Student: A tryptophan sits beside a proline in a loop near the end of our target, a putative bifunctional riboflavin kinase/FMN adenylyltransferase from Geobacillus thermodenitrificans.

The target sequence is: MKVHEANQGLTLPGSVVAIGAFDGVHQGHQAVLRQAVERSRQLGVESVAYTIDPPPRCRFQGSRMLTTLQEKLDRFAVLGLNHAVVAHFDERYAARRVDAFIRELTALNPREVIVGQDFRFGRNREGDVALLRRHFPVRIVQTVCCADGQRISSTRIRELIERGEWEQSTVLLGWPLSS

The starting design, an 83-residue minibinder, is: NPKTREERLVEKGKEEMSKLRREMYALAMEARYKGMQNKEVMKVYNKLRKVFRKIEESKDYEEIKKLLAEARELLKELRELLQ

A model of the two together, with the target as the first chain:
Amino acid sequence: MKVHEANQGLTLPGSVVAIGAFDGVHQGHQAVLRQAVERSRQLGVESVAYTIDPPPRCRFQGSRMLTTLQEKLDRFAVLGLNHAVVAHFDERYAARRVDAFIRELTALNPREVIVGQDFRFGRNREGDVALLRRHFPVRIVQTVCCADGQRISSTRIRELIERGEWEQSTVLLGWPLSS
Amino acid sequence: NPKTREERLVEKGKEEMSKLRREMYALAMEARYKGMQNKEVMKVYNKLRKVFRKIEESKDYEEIKKLLAEARELLKELRELLQ
Repeated sequence: MKVHEANQGLTLPGSVVAIGAFDGVHQGHQAVLRQAVERSRQLGVESVAYTIDPPPRCRFQGSRMLTTLQEKLDRFAVLGLNHAVVAHFDERYAARRVDAFIRELTALNPREVIVGQDFRFGRNREGDVALLRRHFPVRIVQTVCCADGQRISSTRIRELIERGEWEQSTVLLGWPLSS
Repeated sequence: NPKTREERLVEKGKEEMSKLRREMYALAMEARYKGMQNKEVMKVYNKLRKVFRKIEESKDYEEIKKLLAEARELLKELRELLQ
């Protein structure tokens, strides 16, 4: 897997791009990323994980990251991603207009863009799936639940870790806990 | 400031740790697929987590080499548990 900074101007002849913060790369995130890998193979193009570091919740709300950046990248590599594009998330990045993000994606020549439900981007979260679909083919991956029907989320996993329930948090996360 | 020889060796050691961590993640995917996420496997994950933390925090390449050897033995134990 090759790692790029978002501002380096990576250009590909074609791609499938999965987009998200992917904090922890939990089973819900894995559904998005696996679909990107599978679709890229079917279409004969490369897979890209476009990710934000640190996650917006951690930057604005002081929430603890489930992984370091390097741990997240190691999890992407094991899932079979060809590229990771890392955007540094700060107040300047959060203030960017939606067209700056669209231009970054356009350089990757995406045959499909894969996002989870409720995906938002750009200043004041003004970009949504409908706007993204005006520029690219978009596939939405549904919310993932564990076997007991409970929703898998970074917030719930973080709460379990804070309570010392590391076995249950490992099961929901789908990876050994971060160091 | 150019990096010292020790700093370059420490970086190389942490790159090797990332390879071992990817191996652990691959074995964790296998364990989940086989339904083998039992207490014995979880204990090895916790030992590996502590070893990787010590490597991350270290600035001493000789210490890192010893910790990498410990991580390799734990990964061997993990592989044996998944047979």

How does it meet that tryptophan?

Tutor: The structures and binding effects we discuss are all model predictions, not experimental findings. The target's W175 and P176 form a nonpolar patch with its helical V78 and L79, bordered by the charged E71, D74 and R75. The binder's first helix lies across this patch, while its second meets target T170 and the tail from P176 to S179. Each candidate is made from the best design so far, the incumbent, and compared with it.

Student: Take M29L, Y33D and E57K. Binder M29, in the first helix, touches target V78, L79 and W175, while Y33 and E57 have no lasting contact.

Tutor: This candidate is predicted to bind better and becomes the incumbent, carrying all three mutations forward. L29 keeps only target W175, and D33 and K57 form no stable contacts. The contacts don't explain the gain, and no single mutation can take the credit.

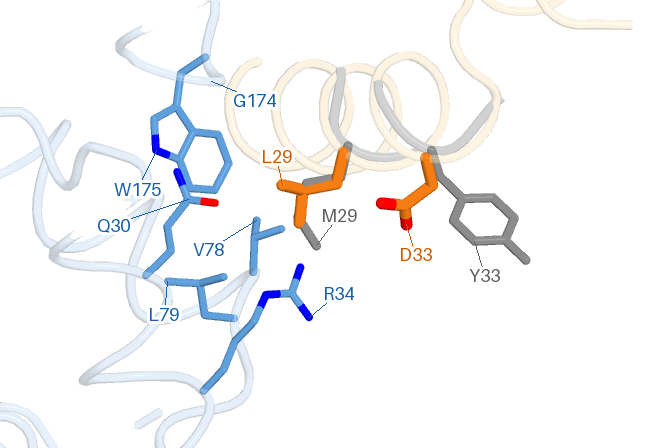
M29L and Y33D near target R34, V78, L79 and W175, with old side chains gray, new ones orange and target residues blue. Each close-up shows one of several predicted models, with close polar atoms joined by dashes; some don't hold up in repeat predictions, and the text doesn't count them.

Student: What about A28L? This first-helix alanine rests against target P176.

Tutor: It is a far poorer predicted binder. L28 still touches that proline, but binder M24 and Y25 lose it, and Y25 loses its hydrogen bond to target R75. The larger side chain probably wedges the helix out of position.

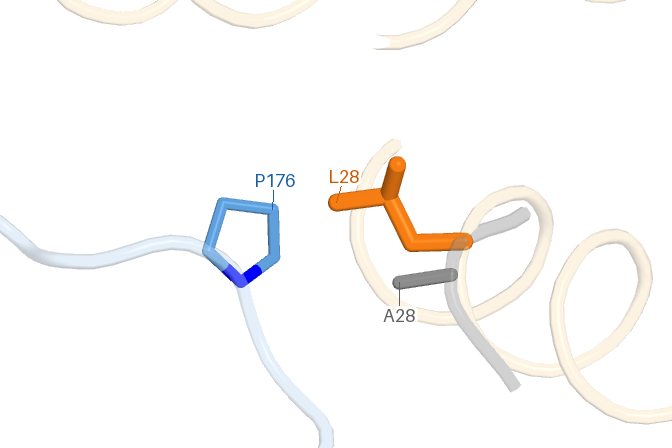
A28L beside target P176.

Student: Next come Y25W, M42Y and F52G. Binder Y25, in the first helix, lies against target D74, R75, V78, W175 and P176 and hydrogen-bonds to R75. In the second helix, M42 meets target E167 and T170, and F52 grazes S179.

Tutor: By the model, this one is much less likely to bind. The binder shifts, with W25 against target R75, V78, L79 and W175, Y42 against T170 and P176, and G52 out of contact. Tryptophan is bulkier and lacks tyrosine's hydroxyl, which may spoil the fit, though glycine could also weaken the second helix.

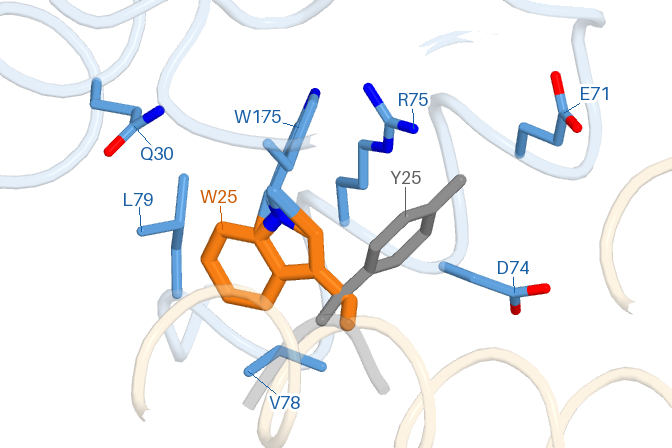
Y25W among target D74, R75, V78, L79 and W175.

Student: And M24W, where the binder's first-helix methionine touches target P176?

Tutor: Predicted binding is about the same, so the incumbent stays. W24 keeps the proline contact, and binder R22 picks up target A77. This position seems to have room for a large ring without profiting from it.

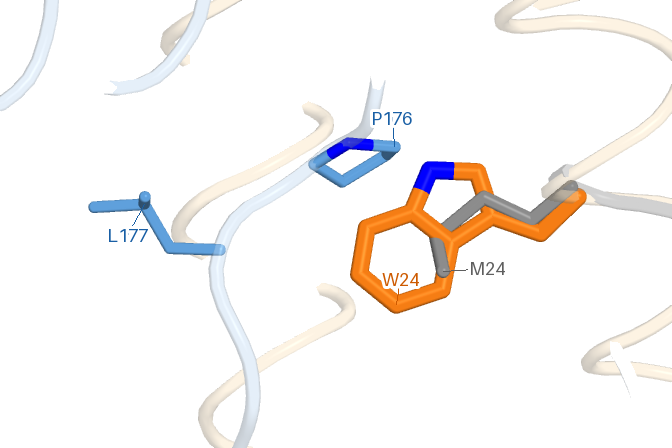
M24W beside target P176 and L177.

Student: How about R21N, R22H and M42R? Both first-helix arginines form salt bridges with target D74, with R21 also touching E71 and R22 touching V78. Binder M42 lies on target E167 and T170.

Tutor: The candidate is predicted to bind far worse. The model cannot place it reliably, so there are no new contacts to read. Removing the positive charges around target D74 is a plausible cause, but M42R may contribute.

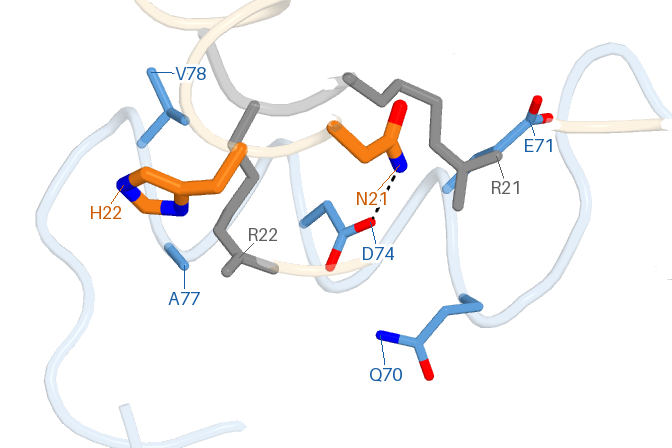
R21N and R22H near target E71, D74 and V78.

Student: What does R32L do alone? Binder R32, in the first helix, hydrogen-bonds to target Q30 but sits near the positive charge of target R34.

Tutor: It makes a poorer predicted binder. L32 only brushes target Q27, Q30 and G174, while binder R49 trades some packing on the target's tail for backbone hydrogen bonds. Arginine's reach and its bond to Q30 apparently outweigh any repulsion.

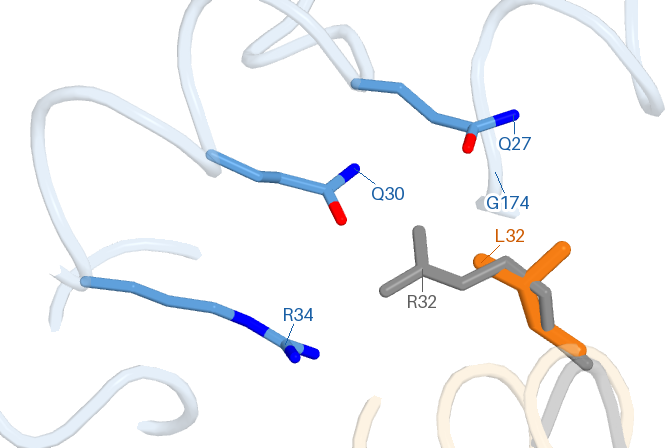
R32L near target Q27, Q30, R34 and G174.

Student: Consider M42Y, Y45L and R53N, all in the second helix. Binder M42 touches target E167 and T170, Y45 covers T170 and P176, and R53 reaches S179.

Tutor: That combination is far less likely to bind, by the model. Y42 adds target W166 and N53 hydrogen-bonds to S179, but L45 keeps only P176, and binder A28 loses that proline. Leucine may not replace tyrosine's broad face, although its effect isn't isolated here.

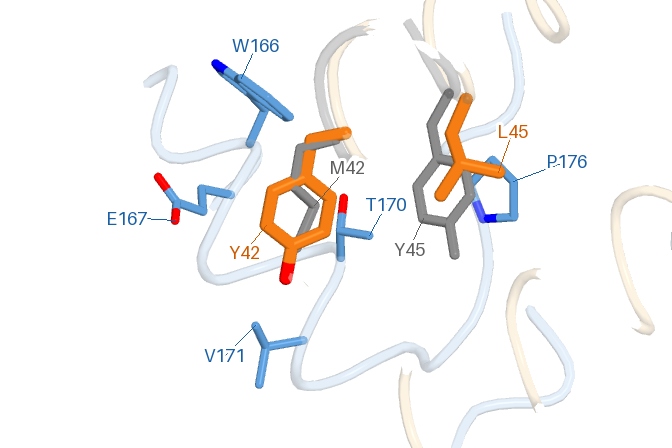
M42Y and Y45L near target W166, E167, T170 and P176.

Student: What of K12F, Y25N and M42E? Binder K12, in the first helix, has no regular partner, Y25 spans the patch around target W175, and M42 meets target E167 and T170.

Tutor: The result is a much poorer predicted binder, with no dependable placement. Asparagine probably cannot fill the tyrosine's space, and E42 could be repelled by target E167.

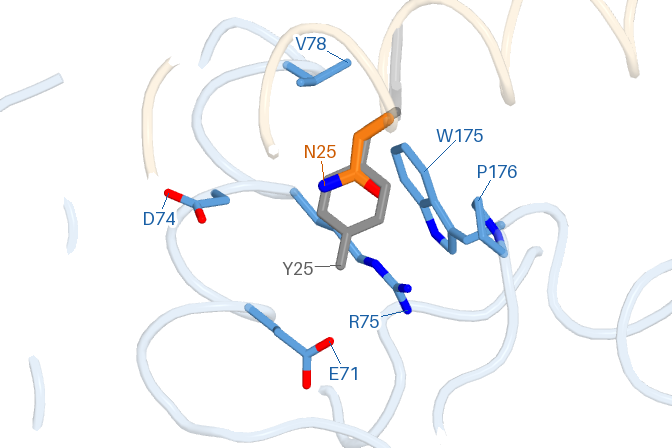
Y25N among target D74, R75, V78, W175 and P176.

Student: Then R21Q, Y25R and R32H? In the incumbent, these binder residues bond to target D74, R75 and Q30, respectively.

Tutor: They are predicted to make binding far worse, and the binder's position is uncertain. R25 might put a positive charge beside target R75, while glutamine cannot form a salt bridge with D74. The damage can't be divided among the three.

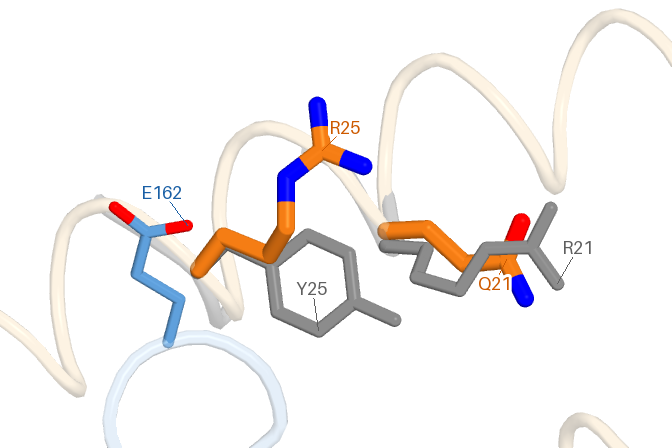
Y25R and R21Q, with the old binder laid onto the new pose and target E162 drawn.

Student: Suppose we combine Y25W, L29M and Y45L. Binder Y25 and L29 share target W175, and Y45 rests on target T170 and P176.

Tutor: The model makes this candidate much less likely to bind and finds no trustworthy arrangement. Methionine at 29 was present in the starting design, so suspicion falls more on the tyrosine replacements. Being hydrophobic may not be enough without the matching shape.

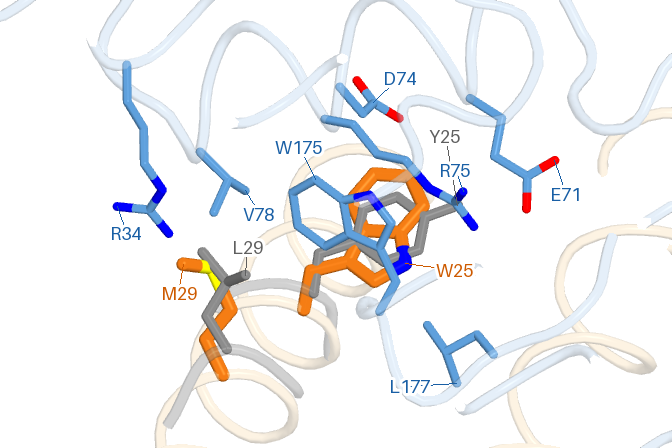
Y25W and L29M near target R75, V78 and W175.

Student: And Y25N, R32E and M42E? Binder Y25 bonds to target R75, R32 bonds to Q30 near R34, and M42 touches E167 and T170.

Tutor: It is predicted to bind far worse, and its contacts can't be assigned with confidence. E32 could in principle attract target R34, but any such benefit fails to rescue it. Losing the ring at 25 is again a likely contributor.

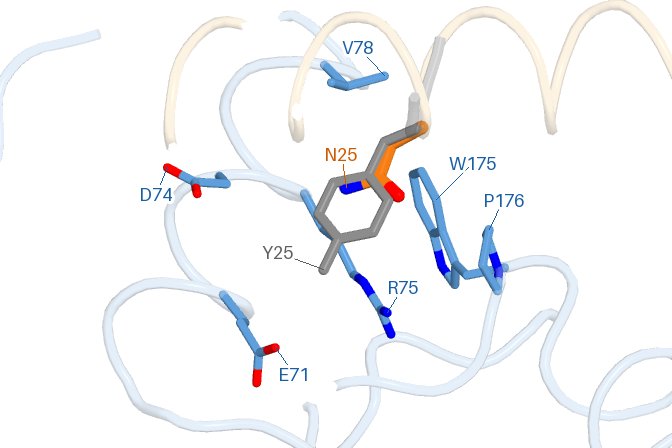
Y25N with target E71, D74, R75, V78, W175 and P176.

Student: What happens with S18N, R32L and L48A? Binder S18, in the first helix, grazes target Q70 and D74, R32 bonds to target Q30, and L48, in the second helix, has no stable target contact.

Tutor: We get a far poorer predicted binder. N18 still only grazes the same residues, L32 rests on target Q27, and A48 stays out of contact. Binder R21 switches its salt bridge from target D74 to E71, and Y25 loses V78. The drop exceeds that of R32L alone, so the other mutations probably add to it, perhaps by loosening the binder's own packing at 48.

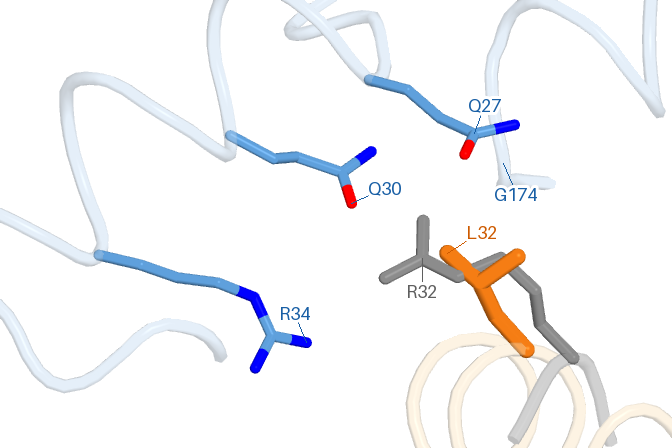
R32L with target Q27, Q30, R34 and G174.

Student: How do R32L, Q37P and Y45M fare? Besides R32's bond to target Q30, this involves Q37, in a binder loop that skims target T170, and Y45, which lies on T170 and P176.

Tutor: Binding is much less likely, by the model. L32 meets target G174, P37 has no lasting contact, and M45 holds P176 but not T170. Proline may distort the loop, and losing the ring at 45 may compound the cost of R32L.

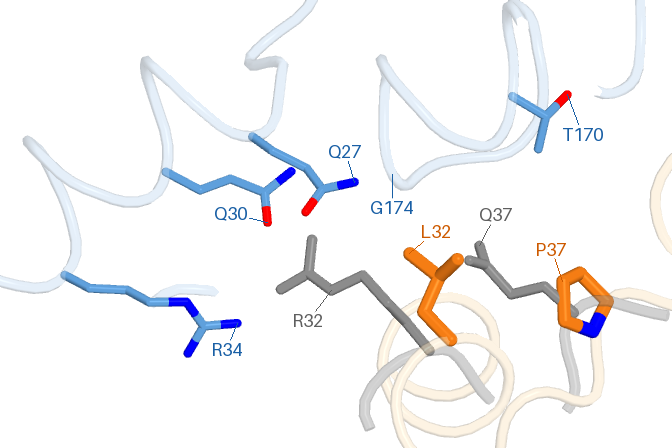
R32L and Q37P near target Q30, R34, T170 and G174.

Student: What about Q37I alone, replacing that loop glutamine at the edge of target T170?

Tutor: This is a better predicted binder, and it becomes the incumbent. I37 settles against target V171, binder M42 gains target W166, and binder R49 hydrogen-bonds to the backbone of target S178. A branched nonpolar side chain suits a valine neighbor, so it probably extends the hydrophobic interface.

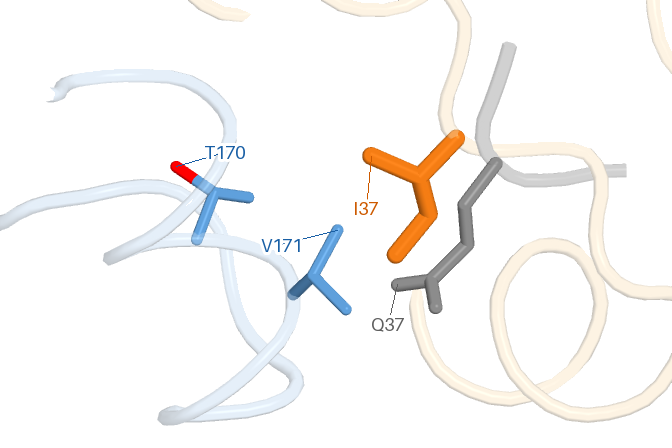
Q37I beside target T170 and V171.

Student: Now K12E and L20V in the binder's first helix, with A69D in its third. None of the old residues stays in contact with the target.

Tutor: The candidate is predicted to bind slightly better, so all three are kept. The new residues make no stable target contacts either, and binder R49 loses its backbone bond to target S178. Altered charge or helix packing might matter, but the contacts offer no explanation.

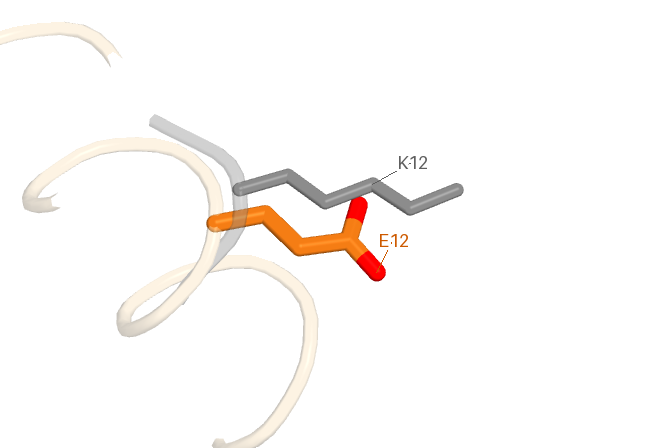
K12E, with no target residue close enough to be drawn.

Student: What does R21Q do by itself? Binder R21 leans on target E71 and forms a salt bridge with D74.

Tutor: The design becomes far less likely to bind, by the model. Q21 hardly reaches either acid, and binder Y25 loses its hydrogen bond to target R75. A new salt bridge from binder D33 to target R34 and extra packing by L29 don't compensate. This single mutation suggests that the acidic edge needs a long, positive side chain here.

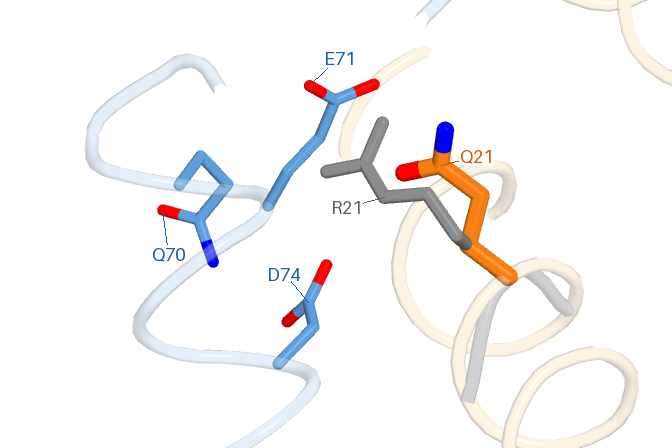
R21Q near target Q70, E71 and D74.

Student: And I37L, M42L and R49Y? Binder I37 touches target V171, M42 touches W166, E167 and T170, and R49, in the second helix, runs along L177, S178 and S179.

Tutor: It is about as likely to bind, by the model, and the incumbent stays. L37 only brushes target P176, while L42 moves onto it. Y49 hydrogen-bonds to that proline's backbone and lies along P176 to S178. Binder M24 and Y25 lose the proline, so gains and losses may cancel.

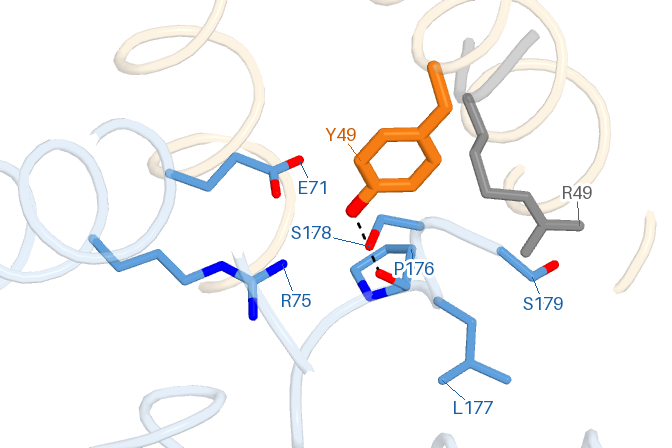
R49Y near target P176, L177, S178 and S179.

Student: Which design comes out best overall?

Tutor: The one carrying K12E, L20V, M29L, Y33D, Q37I, E57K and A69D. It is predicted to bind far better than the start, with a confidently modelled interface.

Its sequence is: NPKTREERLVEEGKEEMSKVRREMYALALEARDKGMINKEVMKVYNKLRKVFRKIEKSKDYEEIKKLLDEARELLKELRELLQ

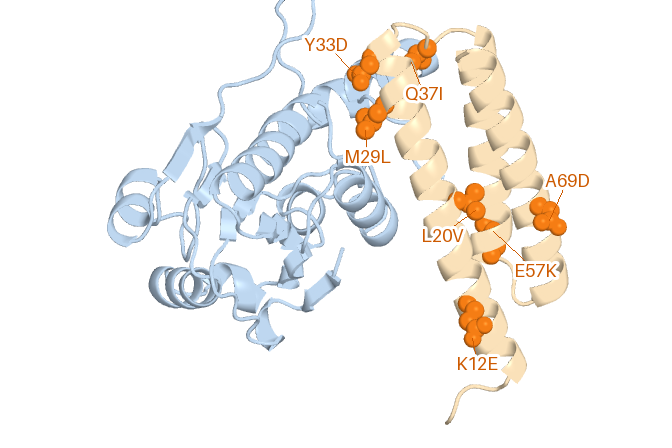
The final complex, with the target pale blue, the binder pale orange and side chains that differ from the start as orange spheres.

Student: So what does this target want from a binder?

Tutor: The predictions favor arginines at binder positions 21 and 22 facing target D74, with the clearest evidence for R21. They favor tyrosine at 25, covering the patch around target W175 and bonding to R75. Every candidate replacing Y25 is a far poorer predicted binder, as is every one replacing Y45 over target T170 and P176, though other mutations always come along.

Around that center, they favor a small residue at binder position 28 against target P176, arginine at 32 reaching Q30, and isoleucine at 37 on V171. Nonpolar side chains at binder positions 24, 29 and 42 complete the packing, with some latitude, while R49 and R53 follow the target's tail. What they advise against is crowding position 28, neutralizing 21, putting leucine at 32, or giving up either of those tyrosines.